Mutating a minibinder against the protein-export chaperone SecB

Target, SecB from Weeksellaceae: MKAKLRNIILTNTSFERDDKIDFNIETDYDTTIQIRYGVVENKHFAVEFEYLFEIFSKENNAEHQISYSSIHVAQFDLEEDIDVEDEINKEKIKRFANINAAAMIYPFIRENAASISAKAGMSPIMIPVSNFIERYEKIKKDNSDN

Starting binder: MNPYEREKAKQIRILKNMMRQTGDEAVREKIRKLLETAQATDPEDEDKMLMIRYAALFIMADNGLSPDG

The two are predicted to dock like this:
């Protein structure tokens, strides 16, 4: 599938930190990734990456100390119209969204998380490394083990 | 208002804001048709609502429009 990247836009972001963060307490984090996508008019392809990153205290994990979220949308123009009802094309689209587009979007998420947390008077948050090929293969394996 | 109805109302507001930003009749016709589609779409039809959102994003990118008017 050949697609030309037009734009990556930040459509929503939120950042909250506890006013009384104790930087000496051990912390843990949790992440949620949700990828949505669609082809408009057989030639416009959008990939939406929703990311949630939460840091919480190991002593009281019911309350998070830091919450970051963002939604980015990558806009692509397909070089050729694509028949979205063809099952081979559906798989190509799904794979491109979850691997190629996700990997293109992730640095924008990393930059935004680091920038907004630094503005909040703390060390910049460095979101974890993500392997989108492994993530996609795990999703495929989980679906086929039904 | 449930989350689905809130998202539909947001999308309708965005489309109306887009209409106010352009005098180009061809662009206004595209927005008007998409607005009619959005108004008629069941907010719980997630696939249709997603496609409406994406179509609006491409119209905005093509024409330099913004969601907040």

Every structure and outcome here is a computed prediction, and none comes from measurement.

1. What do the binder mutations Arg53His, Tyr54Phe and Ala61Glu do together?

Result: Predicted binding is stronger, and this becomes the best design so far. In the binder's third helix, Glu61 forms a salt bridge with target Arg6, which alanine only grazed. Phe54 keeps tyrosine's packing against target Tyr37, Gly38, Ala46 and Glu48 and adds Val73. These gains may outweigh the loss of Arg53's salt bridge to target Glu48.

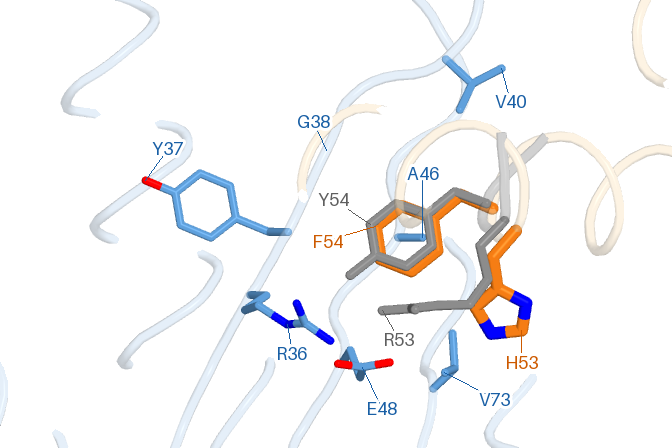
Tyr54Phe and Arg53His, with old side chains gray, new ones orange, and target residues, including Tyr37, Glu48 and Val73, blue. The close-ups each come from a single predicted structure, whose polar contacts are dashed; some don't hold up in repeat predictions, and the text doesn't count them.

2. How does a mutant with Tyr4Trp and Phe54Leu fare?

Result: Its predicted binding is weaker. Position 4, in the first helix, has no lasting target contact either way. Leu54 retains only target Ala46 from the ring's partners, a plausible cost in this setting.

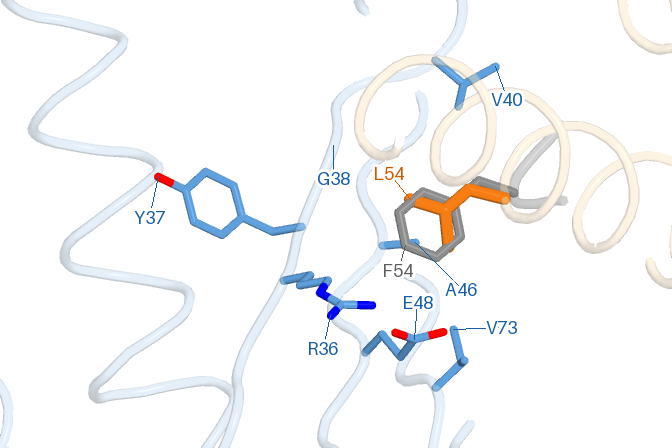
Phe54Leu beside target Tyr37, Gly38 and Ala46.

3. What about Glu46Tyr with Phe54Thr?

Result: Predicted binding is far weaker. Binder Glu46 only brushed target Arg36, while Phe54 covered a broad patch of strand residues. Small, polar threonine may cover it poorly, but the mutant cannot be placed reliably, so its contacts are unknown.

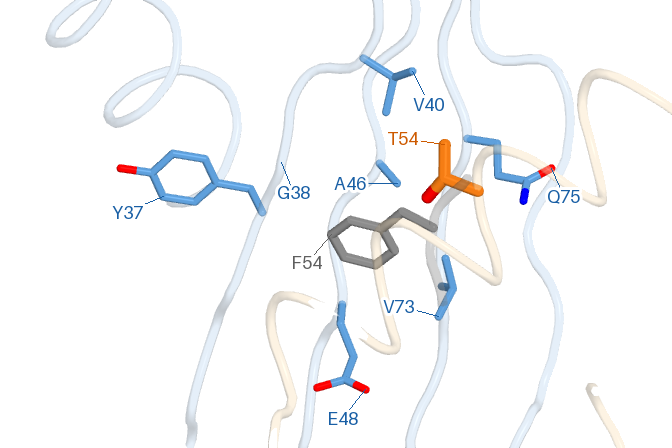
Phe54Thr with target Tyr37, Ala46 and Val73.

4. What follows from His53Met and Ala55Leu?

Result: Binding is predicted to be much weaker. Before, His53 lightly touched target Glu48 and Val73, and Ala55 just reached target Val40. No dependable bound arrangement emerges afterward, and those faint contacts do not explain the drop.

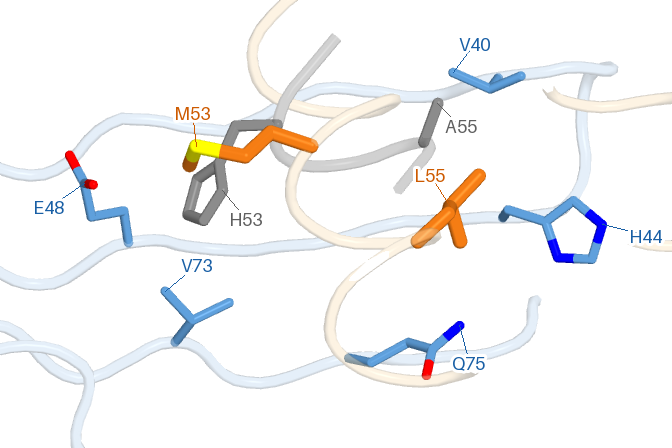
Ala55Leu and His53Met with target Val40, Glu48 and Val73.

5. Suppose Tyr4Trp and Phe54Leu are joined by Met51Gln?

Result: Predicted binding is weaker than for the best design so far. Gln51 exchanges methionine's packing against target Gly38 and Val40 for a hydrogen bond to the target's Val39 backbone. Leu54 reaches only target Gly38 and Ala46, and Trp4 stays off the interface. The new bond does not rescue the pair tried in mutant 2.

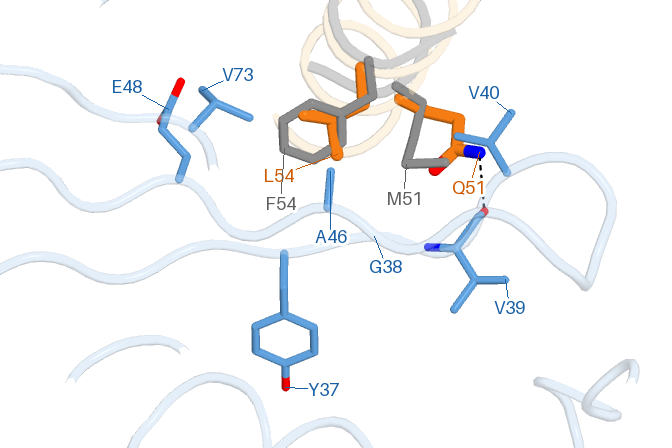
Phe54Leu and Met51Gln near target Gly38, Val39, Val40 and Ala46.

6. How do Ala55Val and Asp62Glu affect the design?

Result: They make predicted binding weaker. Val55 rests against target Val40, which alanine hardly met, while Glu62 keeps the salt bridge to target Arg6 and adds a hydrogen bond to target His44. These apparent gains leave the outcome unexplained.

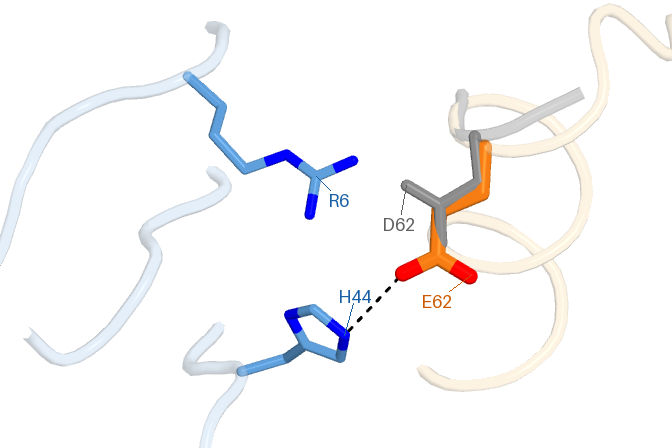
Asp62Glu beside target Arg6 and His44.

7. What if Glu46Tyr is paired with Phe54Tyr?

Result: Predicted binding is far weaker, with no trustworthy placement to show what becomes of Phe54's packing. The starting design accommodated Tyr54, so suspicion falls on Glu46Tyr, shared with mutant 3, although that mutation is not tested alone.

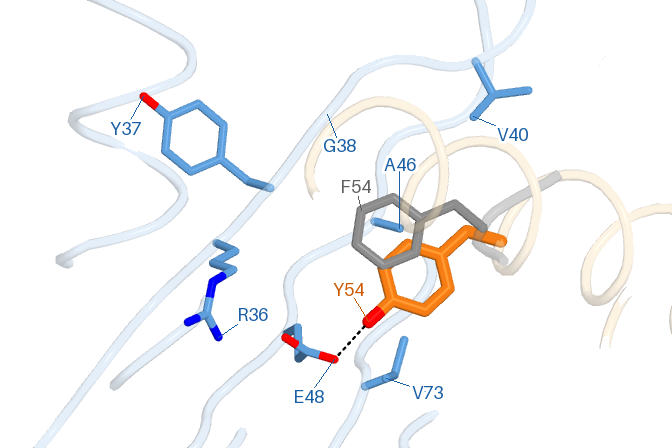
Phe54Tyr with target Tyr37, Ala46 and Glu48.

8. What comes of Glu46Asn, Leu57Ile and Phe58Leu?

Result: The mutant has weaker predicted binding. Phe58 lay against target Arg6, His44, Phe45, Ala46 and Gln75, whereas leucine keeps only His44. Ile57 holds target Val73 but loses Ile9 and a backbone hydrogen bond with Gln75. Asn46 has no stable contact, and binder Met51 loses its packing. The thinner packing probably outweighs a new hydrogen bond from His53 to target Glu48.

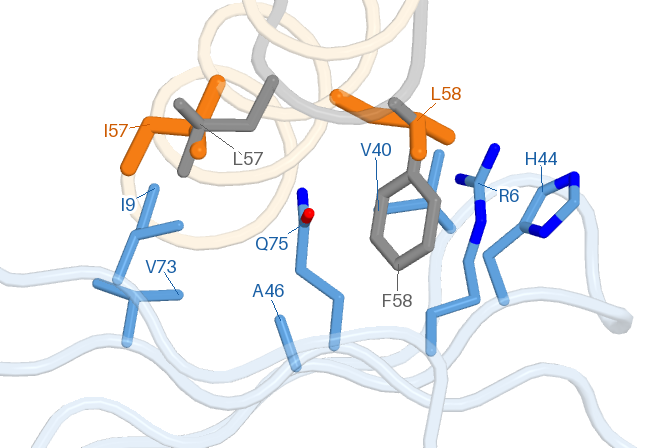
Phe58Leu and Leu57Ile near target Arg6, Ile9, His44 and Val73.

9. How does the combination of Phe54Leu, Ala55Glu and Glu61Thr perform?

Result: Predicted binding is stronger, and all three mutations are carried forward. Thr61 replaces the salt bridge with hydrogen bonds to target Arg6 and Gln75, also packing against Gln75. Glu55 gains packing with target Val40, though near the like-charged target Glu41. Leu54 keeps only target Ala46, and Leu57 loses target Ile9. Since Leu54 appeared in mutants predicted to be weaker, the gain probably involves Thr61, Glu55 or both.

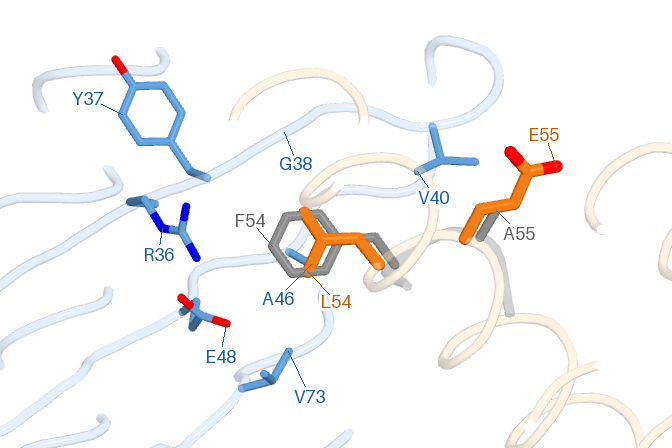
Phe54Leu and Ala55Glu beside target Gly38, Val40 and Ala46.

10. What happens with Tyr4Trp and His53Arg?

Result: Stronger predicted binding makes this the best design so far. Histidine only skimmed target Glu48, while the longer, positive arginine restores the salt bridge despite nearby target Arg36. Leu57 also regains target Ile9. Trp4 makes no lasting contact, so Arg53 is the likelier contributor.

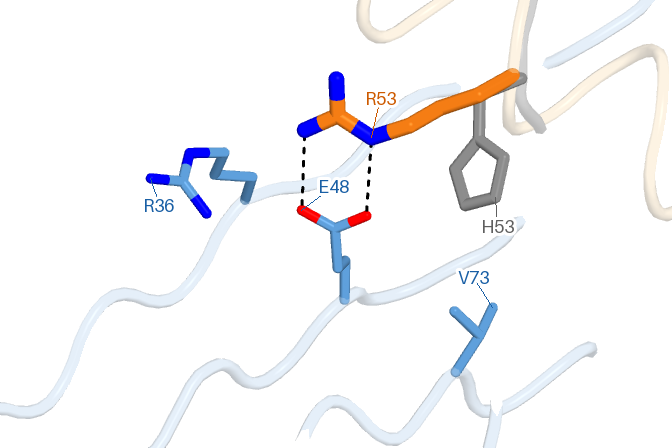
His53Arg with target Arg36, Glu48 and Val73.

11. What is the effect of Pro3Ser, Arg13Glu and Glu44Asn?

Result: Predicted binding is essentially unchanged, and the mutations are not kept. These first-helix and loop positions lack persistent target contacts before and after, which may be why. Binder Phe58 picks up target Val40 without evident benefit.

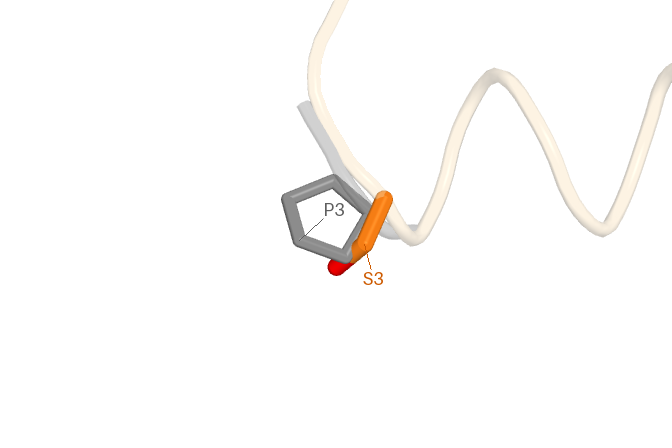
Pro3Ser, with no target residue near enough to draw.

12. Where do Glu55Trp, Leu57Ile and Phe58Leu lead?

Result: They lead to weaker predicted binding. Trp55 removes the like-charge pairing and lies against target Val40 and Glu41. However, Ile57 loses target Ile9, and Leu58 meets only target Val40 and His44. As in mutant 8, reduced packing at 57 and 58 is a likely cause.

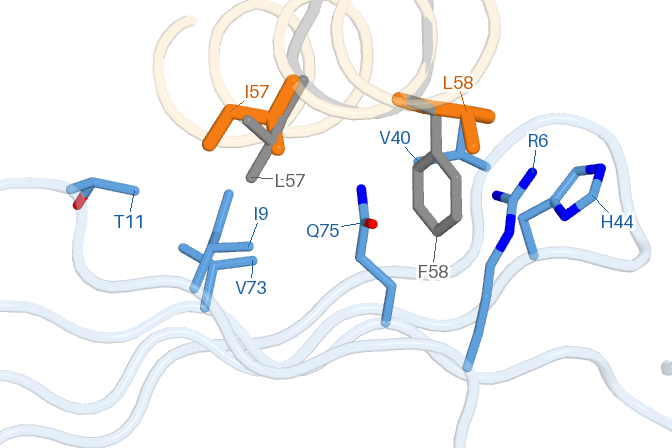
Phe58Leu and Leu57Ile near target Ile9, Val40, His44 and Val73.

13. What do Leu50Val, Arg53Gln and Phe58Tyr bring?

Result: Much weaker binding is predicted, and the binder's position becomes uncertain. Valine shortens the side chain that leaned on target Arg36, glutamine lacks the charge that paired with target Glu48, and tyrosine adds a hydroxyl to a well-packed ring. Any of these could contribute.

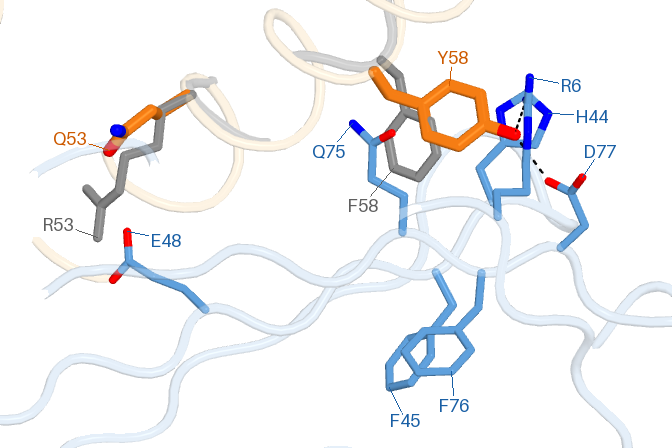
Phe58Tyr and Arg53Gln with target Arg6, His44 and Glu48.

14. And Arg53Pro with Phe58His?

Result: Predicted binding is far weaker, and no reliable complex is found. Proline cannot form the salt bridge to target Glu48 and tends to disrupt helices, while the more polar histidine may suit Phe58's site poorly.

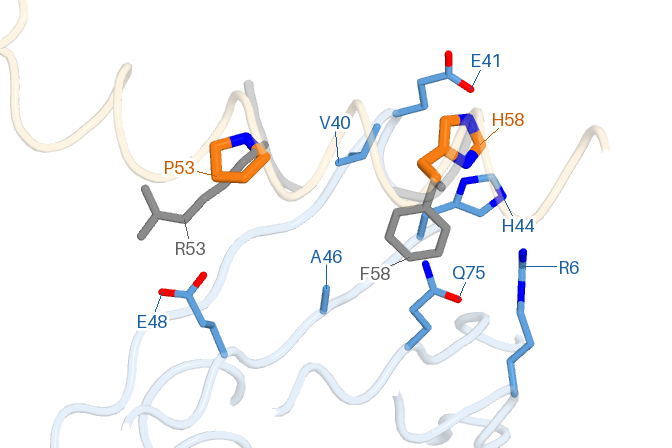
Phe58His and Arg53Pro, laid onto the earlier design's pose, with target Arg6, His44 and Glu48.

15. How does the design respond to Leu50Tyr and Leu57Tyr?

Result: Its predicted binding becomes far weaker. Leu50 sat against target Arg36, and Leu57 against target Ile9 and Val73. Bulky rings may not fit one or both sites, but the modelled placement is too uncertain to tell.

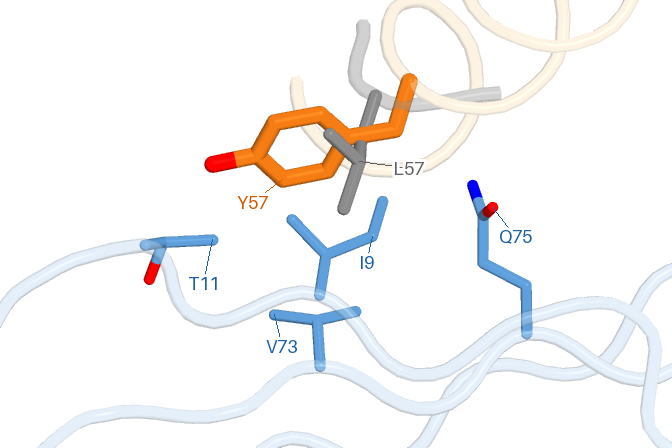
Leu57Tyr with target Ile9, Thr11, Val73 and Gln75.

16. What changes with Arg53Lys and Phe58Glu?

Result: Predicted binding is weaker. Lys53 preserves the salt bridge to target Glu48. Glu58 trades broad aromatic packing for a salt bridge to target Arg6, plus hydrogen bonding and packing with target His44. Meanwhile binder Asp62 loses its own bridge to Arg6, and Leu57 shifts from target Ile9 to Thr11. The new charge pair seems merely to replace an existing one.

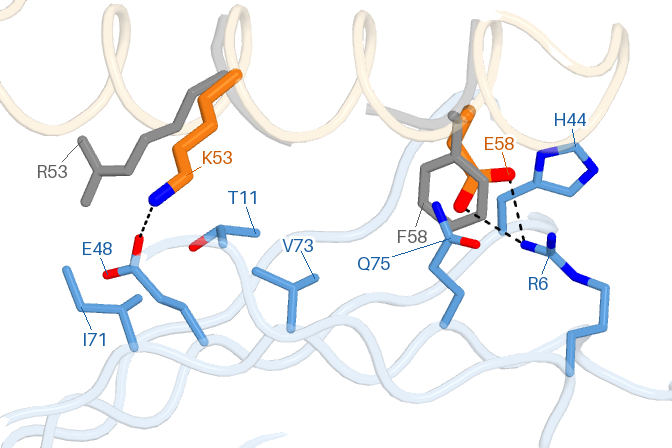
Phe58Glu and Arg53Lys near target Arg6, His44 and Glu48.

The best design overall is mutant 10, with far stronger predicted binding than the start and a confidently modelled interface. Its net mutations are Tyr4Trp, Tyr54Leu, Ala55Glu and Ala61Thr.

Final binder: MNPWEREKAKQIRILKNMMRQTGDEAVREKIRKLLETAQATDPEDEDKMLMIRLEALFIMTDNGLSPDG

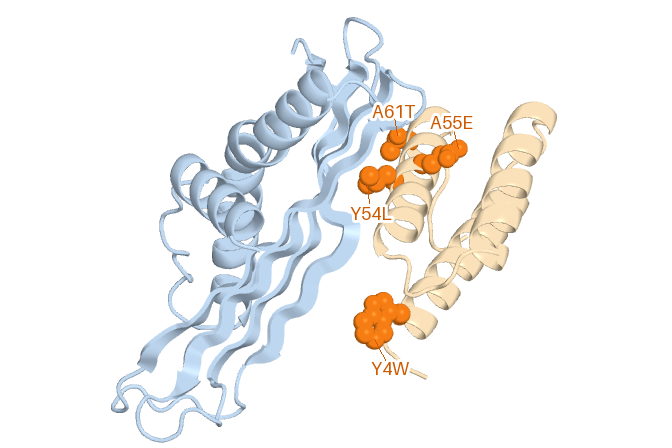
The final complex, with the target pale blue, the binder pale orange and side chains that differ from the start as orange spheres.

What does this target want from a binder? The predictions favor a helix laid against its strands, with Phe58 spanning target Arg6, His44, Phe45, Ala46 and Gln75, and Leu57 covering the hydrophobic target Ile9 and Val73. Binder Leu50, Met51 and Leu54 add nonpolar packing against target Arg36, Gly38 and Ala46, respectively. Around these, the favored design pairs positive Arg53 with target Glu48, negative Asp62 with target Arg6, and small, hydrogen-bonding Thr61 with target Gln75, while Glu55 rests on target Val40. Leucine at 54 is favored only alongside Glu55 and Thr61.

The predictions disfavor mutants that replace Phe58, Leu57 or Leu50, or that put tyrosine at binder position 46 or proline at 53, though each of these mutations came with others. They also suggest that an added hydrogen bond or salt bridge is no dependable substitute for broad packing.